Engineer: The target is a Na+-translocating membrane potential-generating system MpsC domain-containing protein from Cyanophyceae.

Target sequence: MEKQLYNLHPLKAPIENEVRRLFKIALGYELCQVECRVLESFDIVINVERRYSATESFLLQQCQPELAYDIGLTINQTLKGKLALSLIREFDLGVVEISLLEPATPRNFGLFVLIDRQPAKLSYLAGSK

Starting nanobody, numbered sequentially: QVQLVESGGGLVQVGGSLRLSCVVSGSIPNIFLMGWYRQAPGKRREMVADILKFGYTDYAGSVKGRFTISRDNAKKTSYLQMNNVKPEDTGVYYCRLYRGRTYWGQGTQVTVSS

Backbone model:
């Protein structure tokens, strides 16, 4: 199945906006290119390209790239947790698992969201209560 | 059949501590989110704490620093440690789990007395 048809899915834009919102809160400014793709299985792939945070940039300037890398991964793990909760609470999605895809860098990474194939409440898409 | 059984509720003095437990029984694998909600009389049910299977936690602002959620994935159990309780913590505490959909417990009463 060619995945391009799922780029027009009703969840695509709302999820991309939520990722941008969470990064803005976490990083203090809007810095990401975000692409959300809803697969035929209803599983979700989210690709993120972000800028360095102020902390990461400072550590790189101080020639501490390993620490900058570790901080960047920690930021992404925290945002994964925040996004998982938002997908459940605000989007009422049947999330079973969310994981960072490998290979990845702190600035370029993917998230895989495994969705329950029998979601009773898909009609509760974003903006619905 | 999935059942959530809360325990540990009861009467507690202001400033005291209480530990709630929720044991999940039945055939349900890979519980992604476990949590606790509460409802005081005349108020909406509100989130108290959530914990993801990988340990990420989130707390209501009113309980941060006083309550701690934890889970034992092998036992399918979540715990809510309530420390330094206040009168506003009084209410019915509901266990919640999430595995593609939400499951609720029956609730356990917590009453904070002076």

Every structure and binding outcome discussed here is computed rather than measured.

What happens with leucine in place of the binder's Phe32, aspartate in place of Tyr98 and tyrosine in place of Arg99?

Analyst: Predicted affinity is about level, so the starting nanobody remains the working design. Leu32 covers less of the target, Asp98 loses tyrosine's hydrogen bonds to the target backbone, and Tyr99 gives up the salt bridge to target Asp116. The pose shifts and binder Leu33 settles against target Leu85, which may compensate.

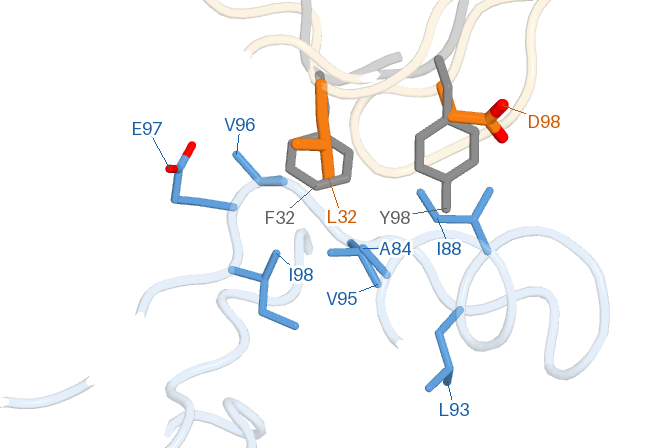
Leucine in place of Phe32 and aspartate in place of Tyr98 near target Ile88 and Val95, with old side chains gray, new ones orange and target residues blue. The close-ups each come from a single predicted structure, whose polar contacts are dashed; a bond that most other predictions lack is treated as absent in the text.

Engineer: And tyrosine in place of Phe32, lysine in place of Phe54 and tryptophan in place of Gly100?

Analyst: A large predicted loss, with no reliable binding pose. Phe32 lies against target Ala84, Ile88 and the stretch from Val95 to Ile98, while the other two only graze the target. Crowding is plausible, but no single substitution can be blamed.

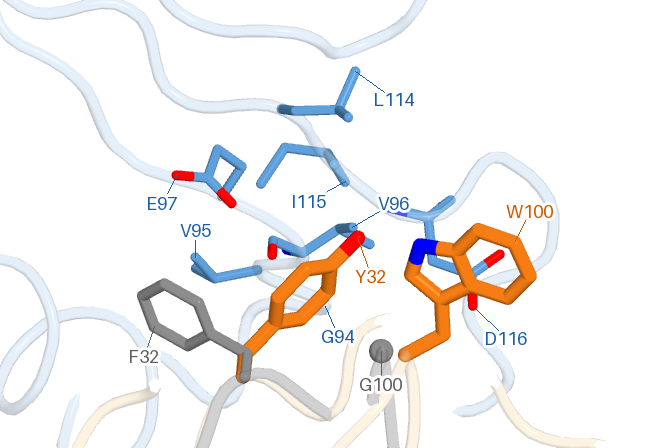
Tyrosine in place of Phe32 and tryptophan in place of Gly100, overlaid on the earlier pose near target Val95 and Asp116.

Engineer: What about glycine in place of Tyr56?

Analyst: Predicted affinity falls sharply. The tyrosine rests along a target helix, against Thr78, Gly81, Lys82 and Leu85. Glycine cannot cover that surface, probably explaining why no convincing complex emerges.

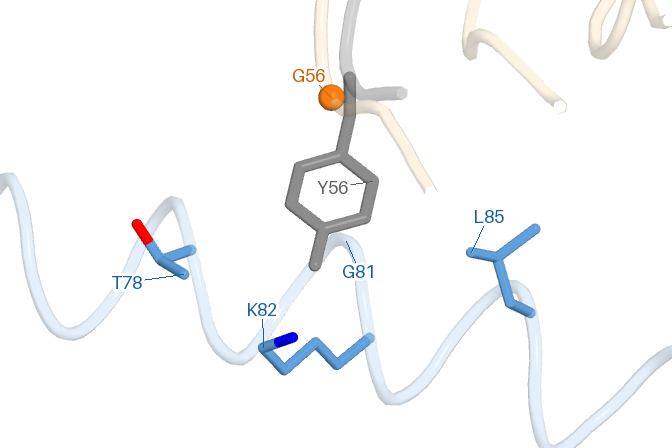
Glycine in place of Tyr56, facing target Thr78, Gly81, Lys82 and Leu85.

Engineer: Glycine in place of Leu33?

Analyst: That is a predicted gain, and becomes the working design. Leu33 only brushes target Leu85 and Ile88. Glycine makes no lasting contact, but binder Met47 now meets target Arg89, and binder Asp50 meets Leu85. Removing bulk may let that face settle closer.

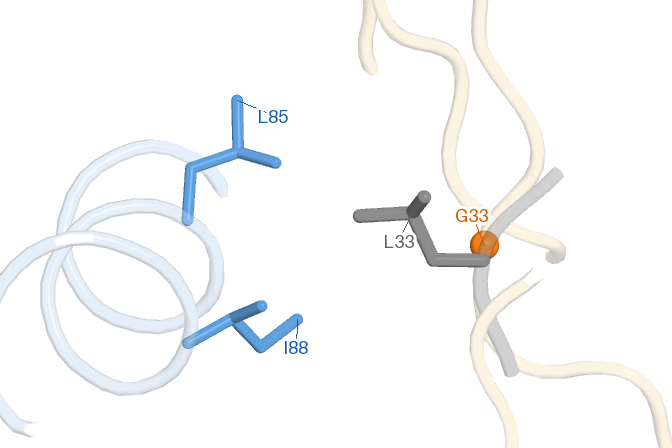
Glycine in place of Leu33, near target Leu85 and Ile88.

Engineer: How does isoleucine in place of Thr57 fare?

Analyst: It is superior by the score and is carried forward. Neither residue keeps contact with the target, but binder Gly100 gains a backbone hydrogen bond to target Val95, suggesting an indirect effect.

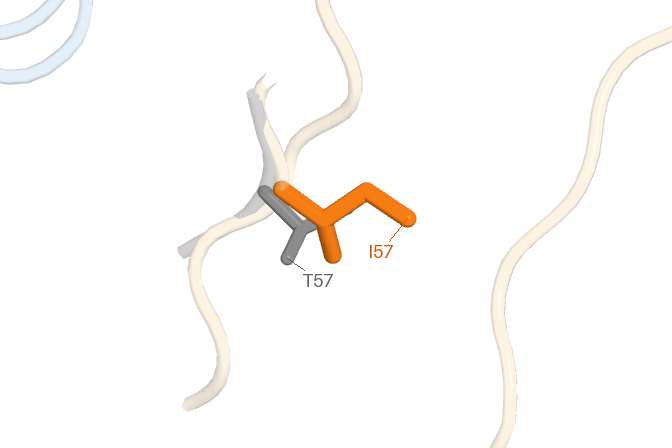
Isoleucine in place of Thr57, with no target residue near enough to draw.

Engineer: Suppose the only substitution is leucine in place of Phe32.

Analyst: The predicted loss is large, and the binder's placement becomes uncertain. In this design, with glycine next door, the broad ring may be needed to span target Ala84, Ile88 and the adjacent strand.

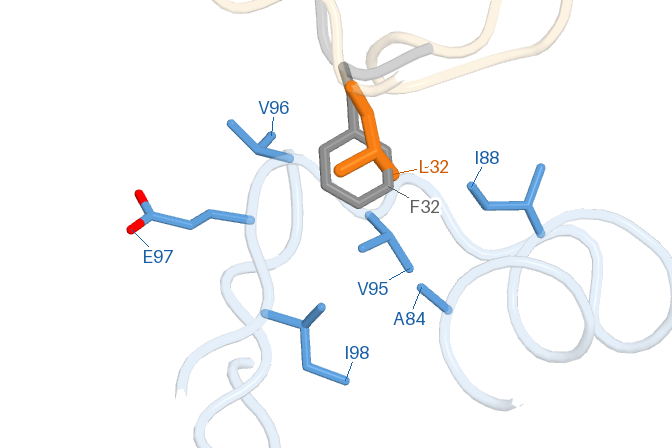
Leucine in place of Phe32, beside target Ala84, Ile88 and Val95 through Ile98.

Engineer: What of tryptophan in place of Phe32, serine in place of Leu52 and glutamate in place of Gly100?

Analyst: This variant is far inferior by the score, with no dependable pose. It enlarges a closely packed ring, removes a hydrophobic partner of target Leu85 and adds charge where the backbone meets target Val95. Any of these could contribute.

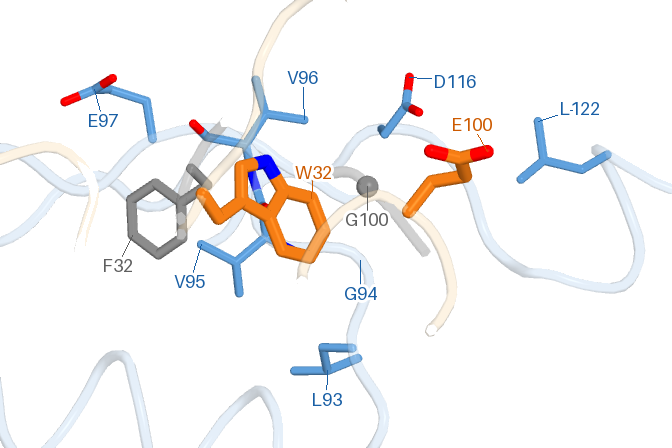
Tryptophan in place of Phe32 and glutamate in place of Gly100, overlaid on the earlier pose near target Val95 and Asp116.

Engineer: And leucine back in place of Gly33?

Analyst: Predicted affinity falls, so glycine stays. Leucine only skims target Leu85 and Ile88, and the packing gained by binder Met47 and Asp50 disappears. Binder Tyr98 recovers hydrogen bonds to the target backbone and Leu52 reaches target Gly81, apparently without making up the difference.

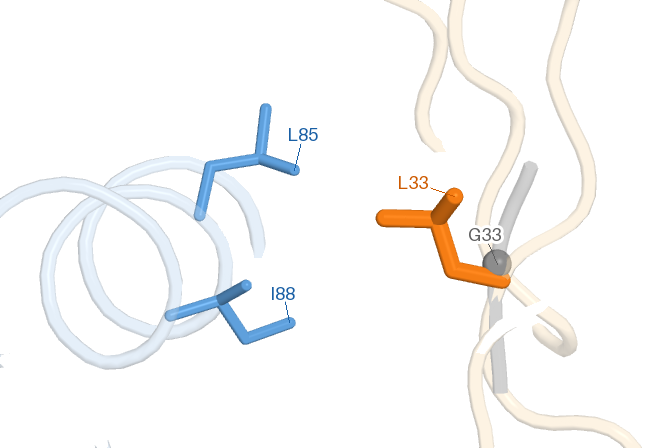
Leucine in place of Gly33, near target Leu85 and Ile88.

Engineer: Arginine in place of Phe32, phenylalanine in place of Tyr98 and serine in place of Thr102?

Analyst: Together they bring a large predicted loss and no trustworthy pose. Phe32 and Tyr98 both touch target Ile88, whereas Thr102 has no stable contact. Arginine's charge may suit that mostly hydrophobic patch poorly, though its effect is not isolated.

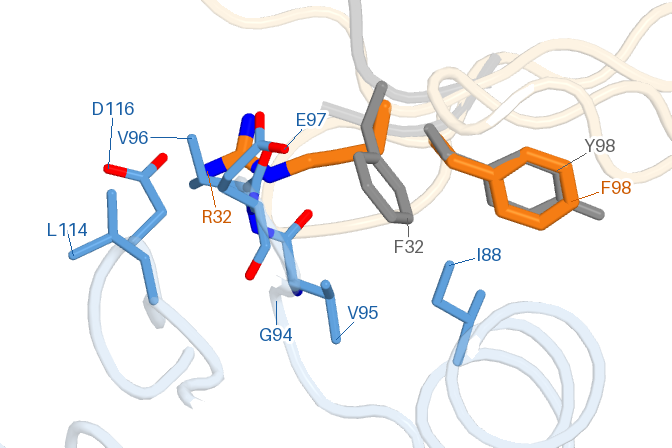
Arginine in place of Phe32 and phenylalanine in place of Tyr98, overlaid on the earlier pose near target Ile88 and Val95.

Engineer: What does valine in place of Tyr98 do?

Analyst: It is inferior by the score. Both side chains lean on target Ile88, so the contacts do not explain the difference.

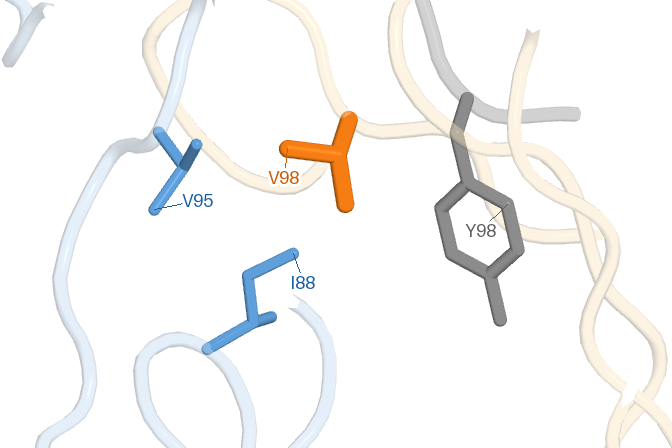
Valine in place of Tyr98, beside target Ile88 and Val95.

Engineer: Isoleucine in place of Asp50?

Analyst: Predicted affinity falls steeply, leaving no clear pose. Asp50 touches target Leu85 and forms a salt bridge with target Arg89. Isoleucine cannot pair with that positive charge, which is the likely cost.

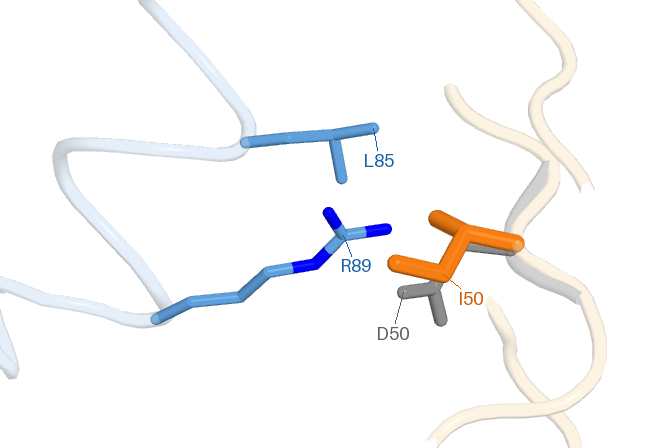
Isoleucine in place of Asp50, overlaid on the earlier pose near target Leu85 and Arg89.

Engineer: How about leucine in place of Asp50, with prolines in place of Tyr56 and Gly100?

Analyst: Another large predicted loss, and the binder cannot be placed reliably. The variant removes a partner of target Arg89 and the ring lying along the helix. Proline also constrains the backbone where it bonds to target Val95. These effects cannot be separated here.

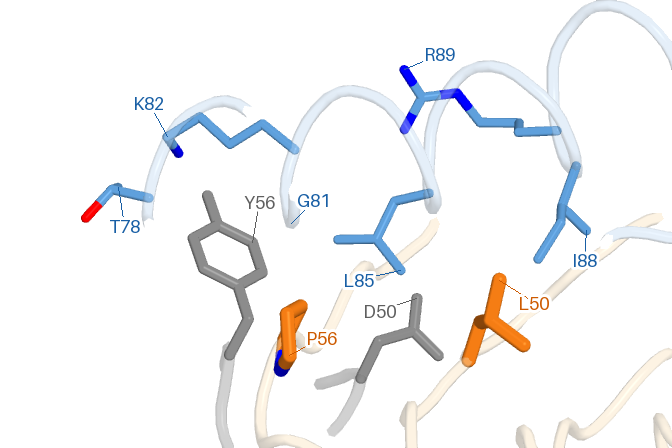
Proline in place of Tyr56 and leucine in place of Asp50, facing target Lys82, Leu85 and Arg89.

Engineer: Glycine in place of Arg101?

Analyst: By the score it is far inferior, and the pose is uncertain. Arg101 hardly reaches target Gly94, so direct contacts do not account for this.

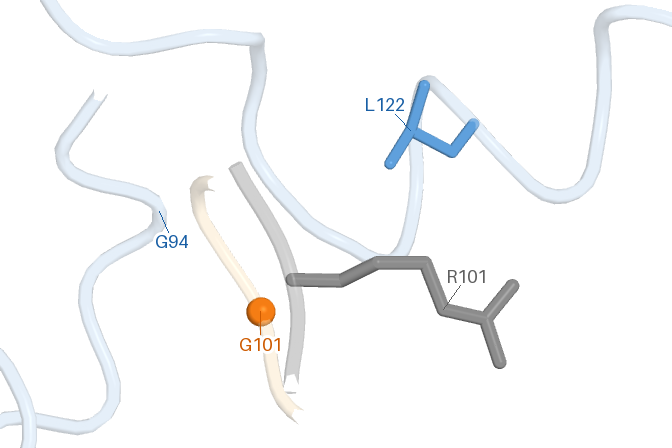
Glycine in place of Arg101, overlaid on the earlier pose near target Gly94 and Leu122.

Engineer: And glutamate in place of Arg101?

Analyst: The predicted loss is again large, with no settled pose. Both replacements remove a positive charge, so arginine may support the binder's CDR3 loop or its electrostatic fit.

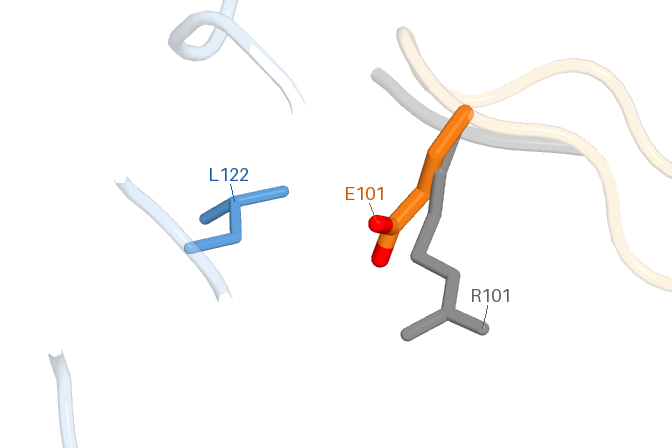
Glutamate in place of Arg101, overlaid on the earlier pose near target Leu122.

Engineer: What follows from serine in place of Gly100?

Analyst: Predicted affinity falls a long way. Serine touches target Asp116, but the backbone hydrogen bond to target Val95 is gone. Even a small side chain may disturb that close approach.

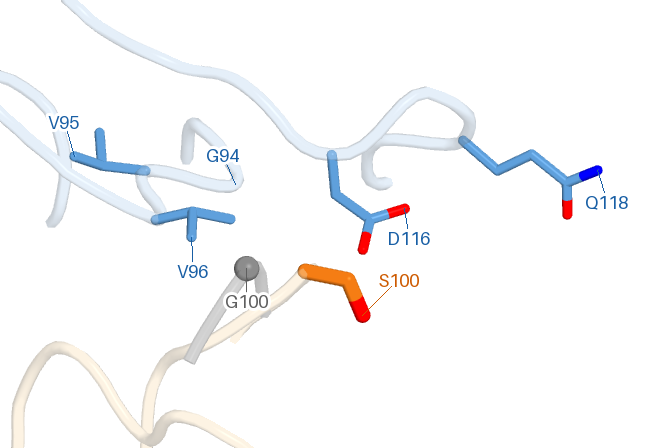
Serine in place of Gly100, near target Val95 and Asp116.

Engineer: What about leucine in place of Phe32, leucine in place of Gly33 and serine in place of Lys53?

Analyst: A predicted gain, making this the working design. Leu32 contacts target Ile88, Val95 and Val96, and Leu33 joins it on Ile88. Binder Tyr98 gains packing and a hydrogen bond with Val95, and Leu52 reaches target Gly81. Lost are Lys53's salt bridge to target Glu97 and the packing of binder Met47 and Asp50.

Each leucine alone gives a predicted loss, so the substitutions appear to depend on one another. The leucines may fit best as a pair, but serine's share is unknown.

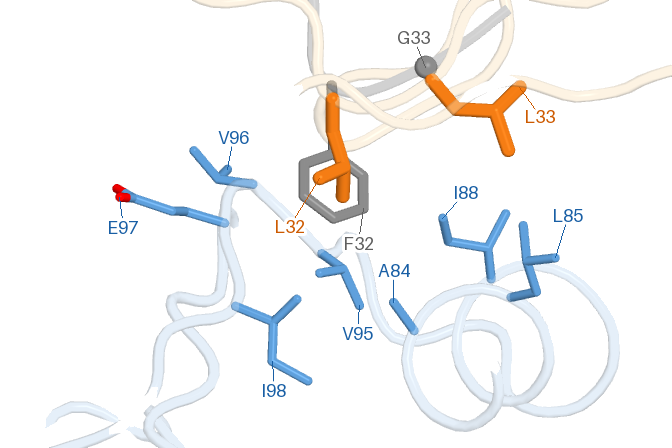
Leucines in place of Phe32 and Gly33, beside target Ile88, Val95 and Val96.

Engineer: Tyrosine in place of Gly100?

Analyst: That variant is far inferior by the score. Tyrosine hydrogen-bonds to target Asp116 and touches Gln118, but the backbone bond to target Val95 disappears, as does binder Arg99's contact with target Val96. As with serine, new contacts seem a poor exchange for backbone pairing.

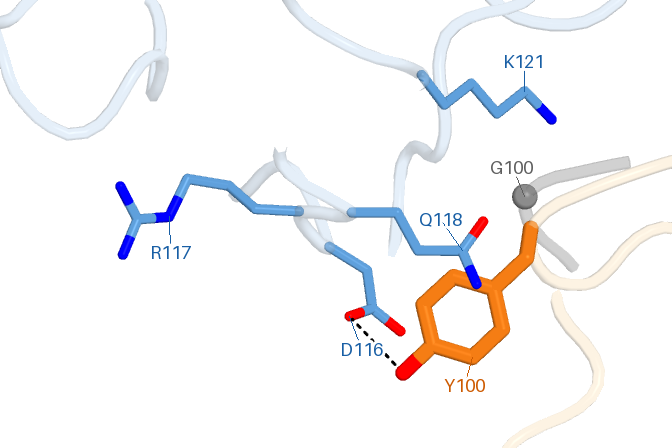
Tyrosine in place of Gly100 near target Asp116 and Gln118, with the earlier binder overlaid on the new pose.

Engineer: Which design is best overall?

Analyst: The one with leucine in place of Phe32, serine in place of Lys53 and isoleucine in place of Thr57, a large predicted gain over the start with a confidently modelled interface.

Final sequence: QVQLVESGGGLVQVGGSLRLSCVVSGSIPNILLMGWYRQAPGKRREMVADILSFGYIDYAGSVKGRFTISRDNAKKTSYLQMNNVKPEDTGVYYCRLYRGRTYWGQGTQVTVSS

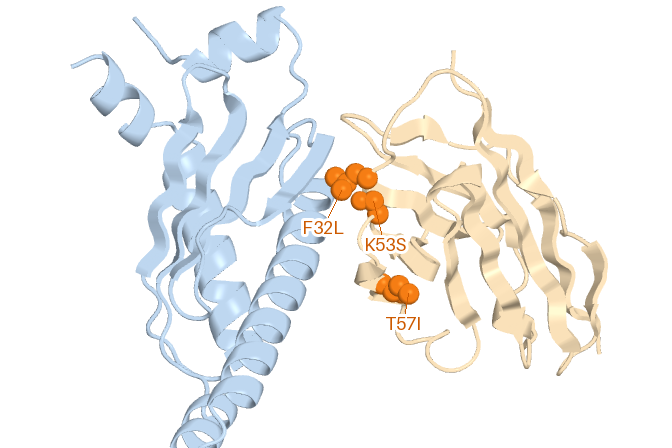
The final complex, with the target pale blue, the binder pale orange and side chains that differ from the start as orange spheres.

Engineer: What does this target want from a binder?

Analyst: The predictions favor hydrophobic and aromatic cover for the target helix around Gly81 and Leu85, supplied by binder Leu52, Phe54 and Tyr56, with acidic Asp50 and Asp58 pairing with target Arg89. Around target Ile88 and Val95, they favor binder Tyr98 and leucines at 32 and 33, in combination with Ser53. With glycine at 33, phenylalanine is preferred at 32. They also favor binder Gly100 for backbone pairing, and Ile57 and Arg101 despite little or no direct contact.

The changes to avoid, by these predictions, are stripping the binder's rings at 56 or 98, making 50 hydrophobic, adding a side chain at 100 and removing the arginine at 101.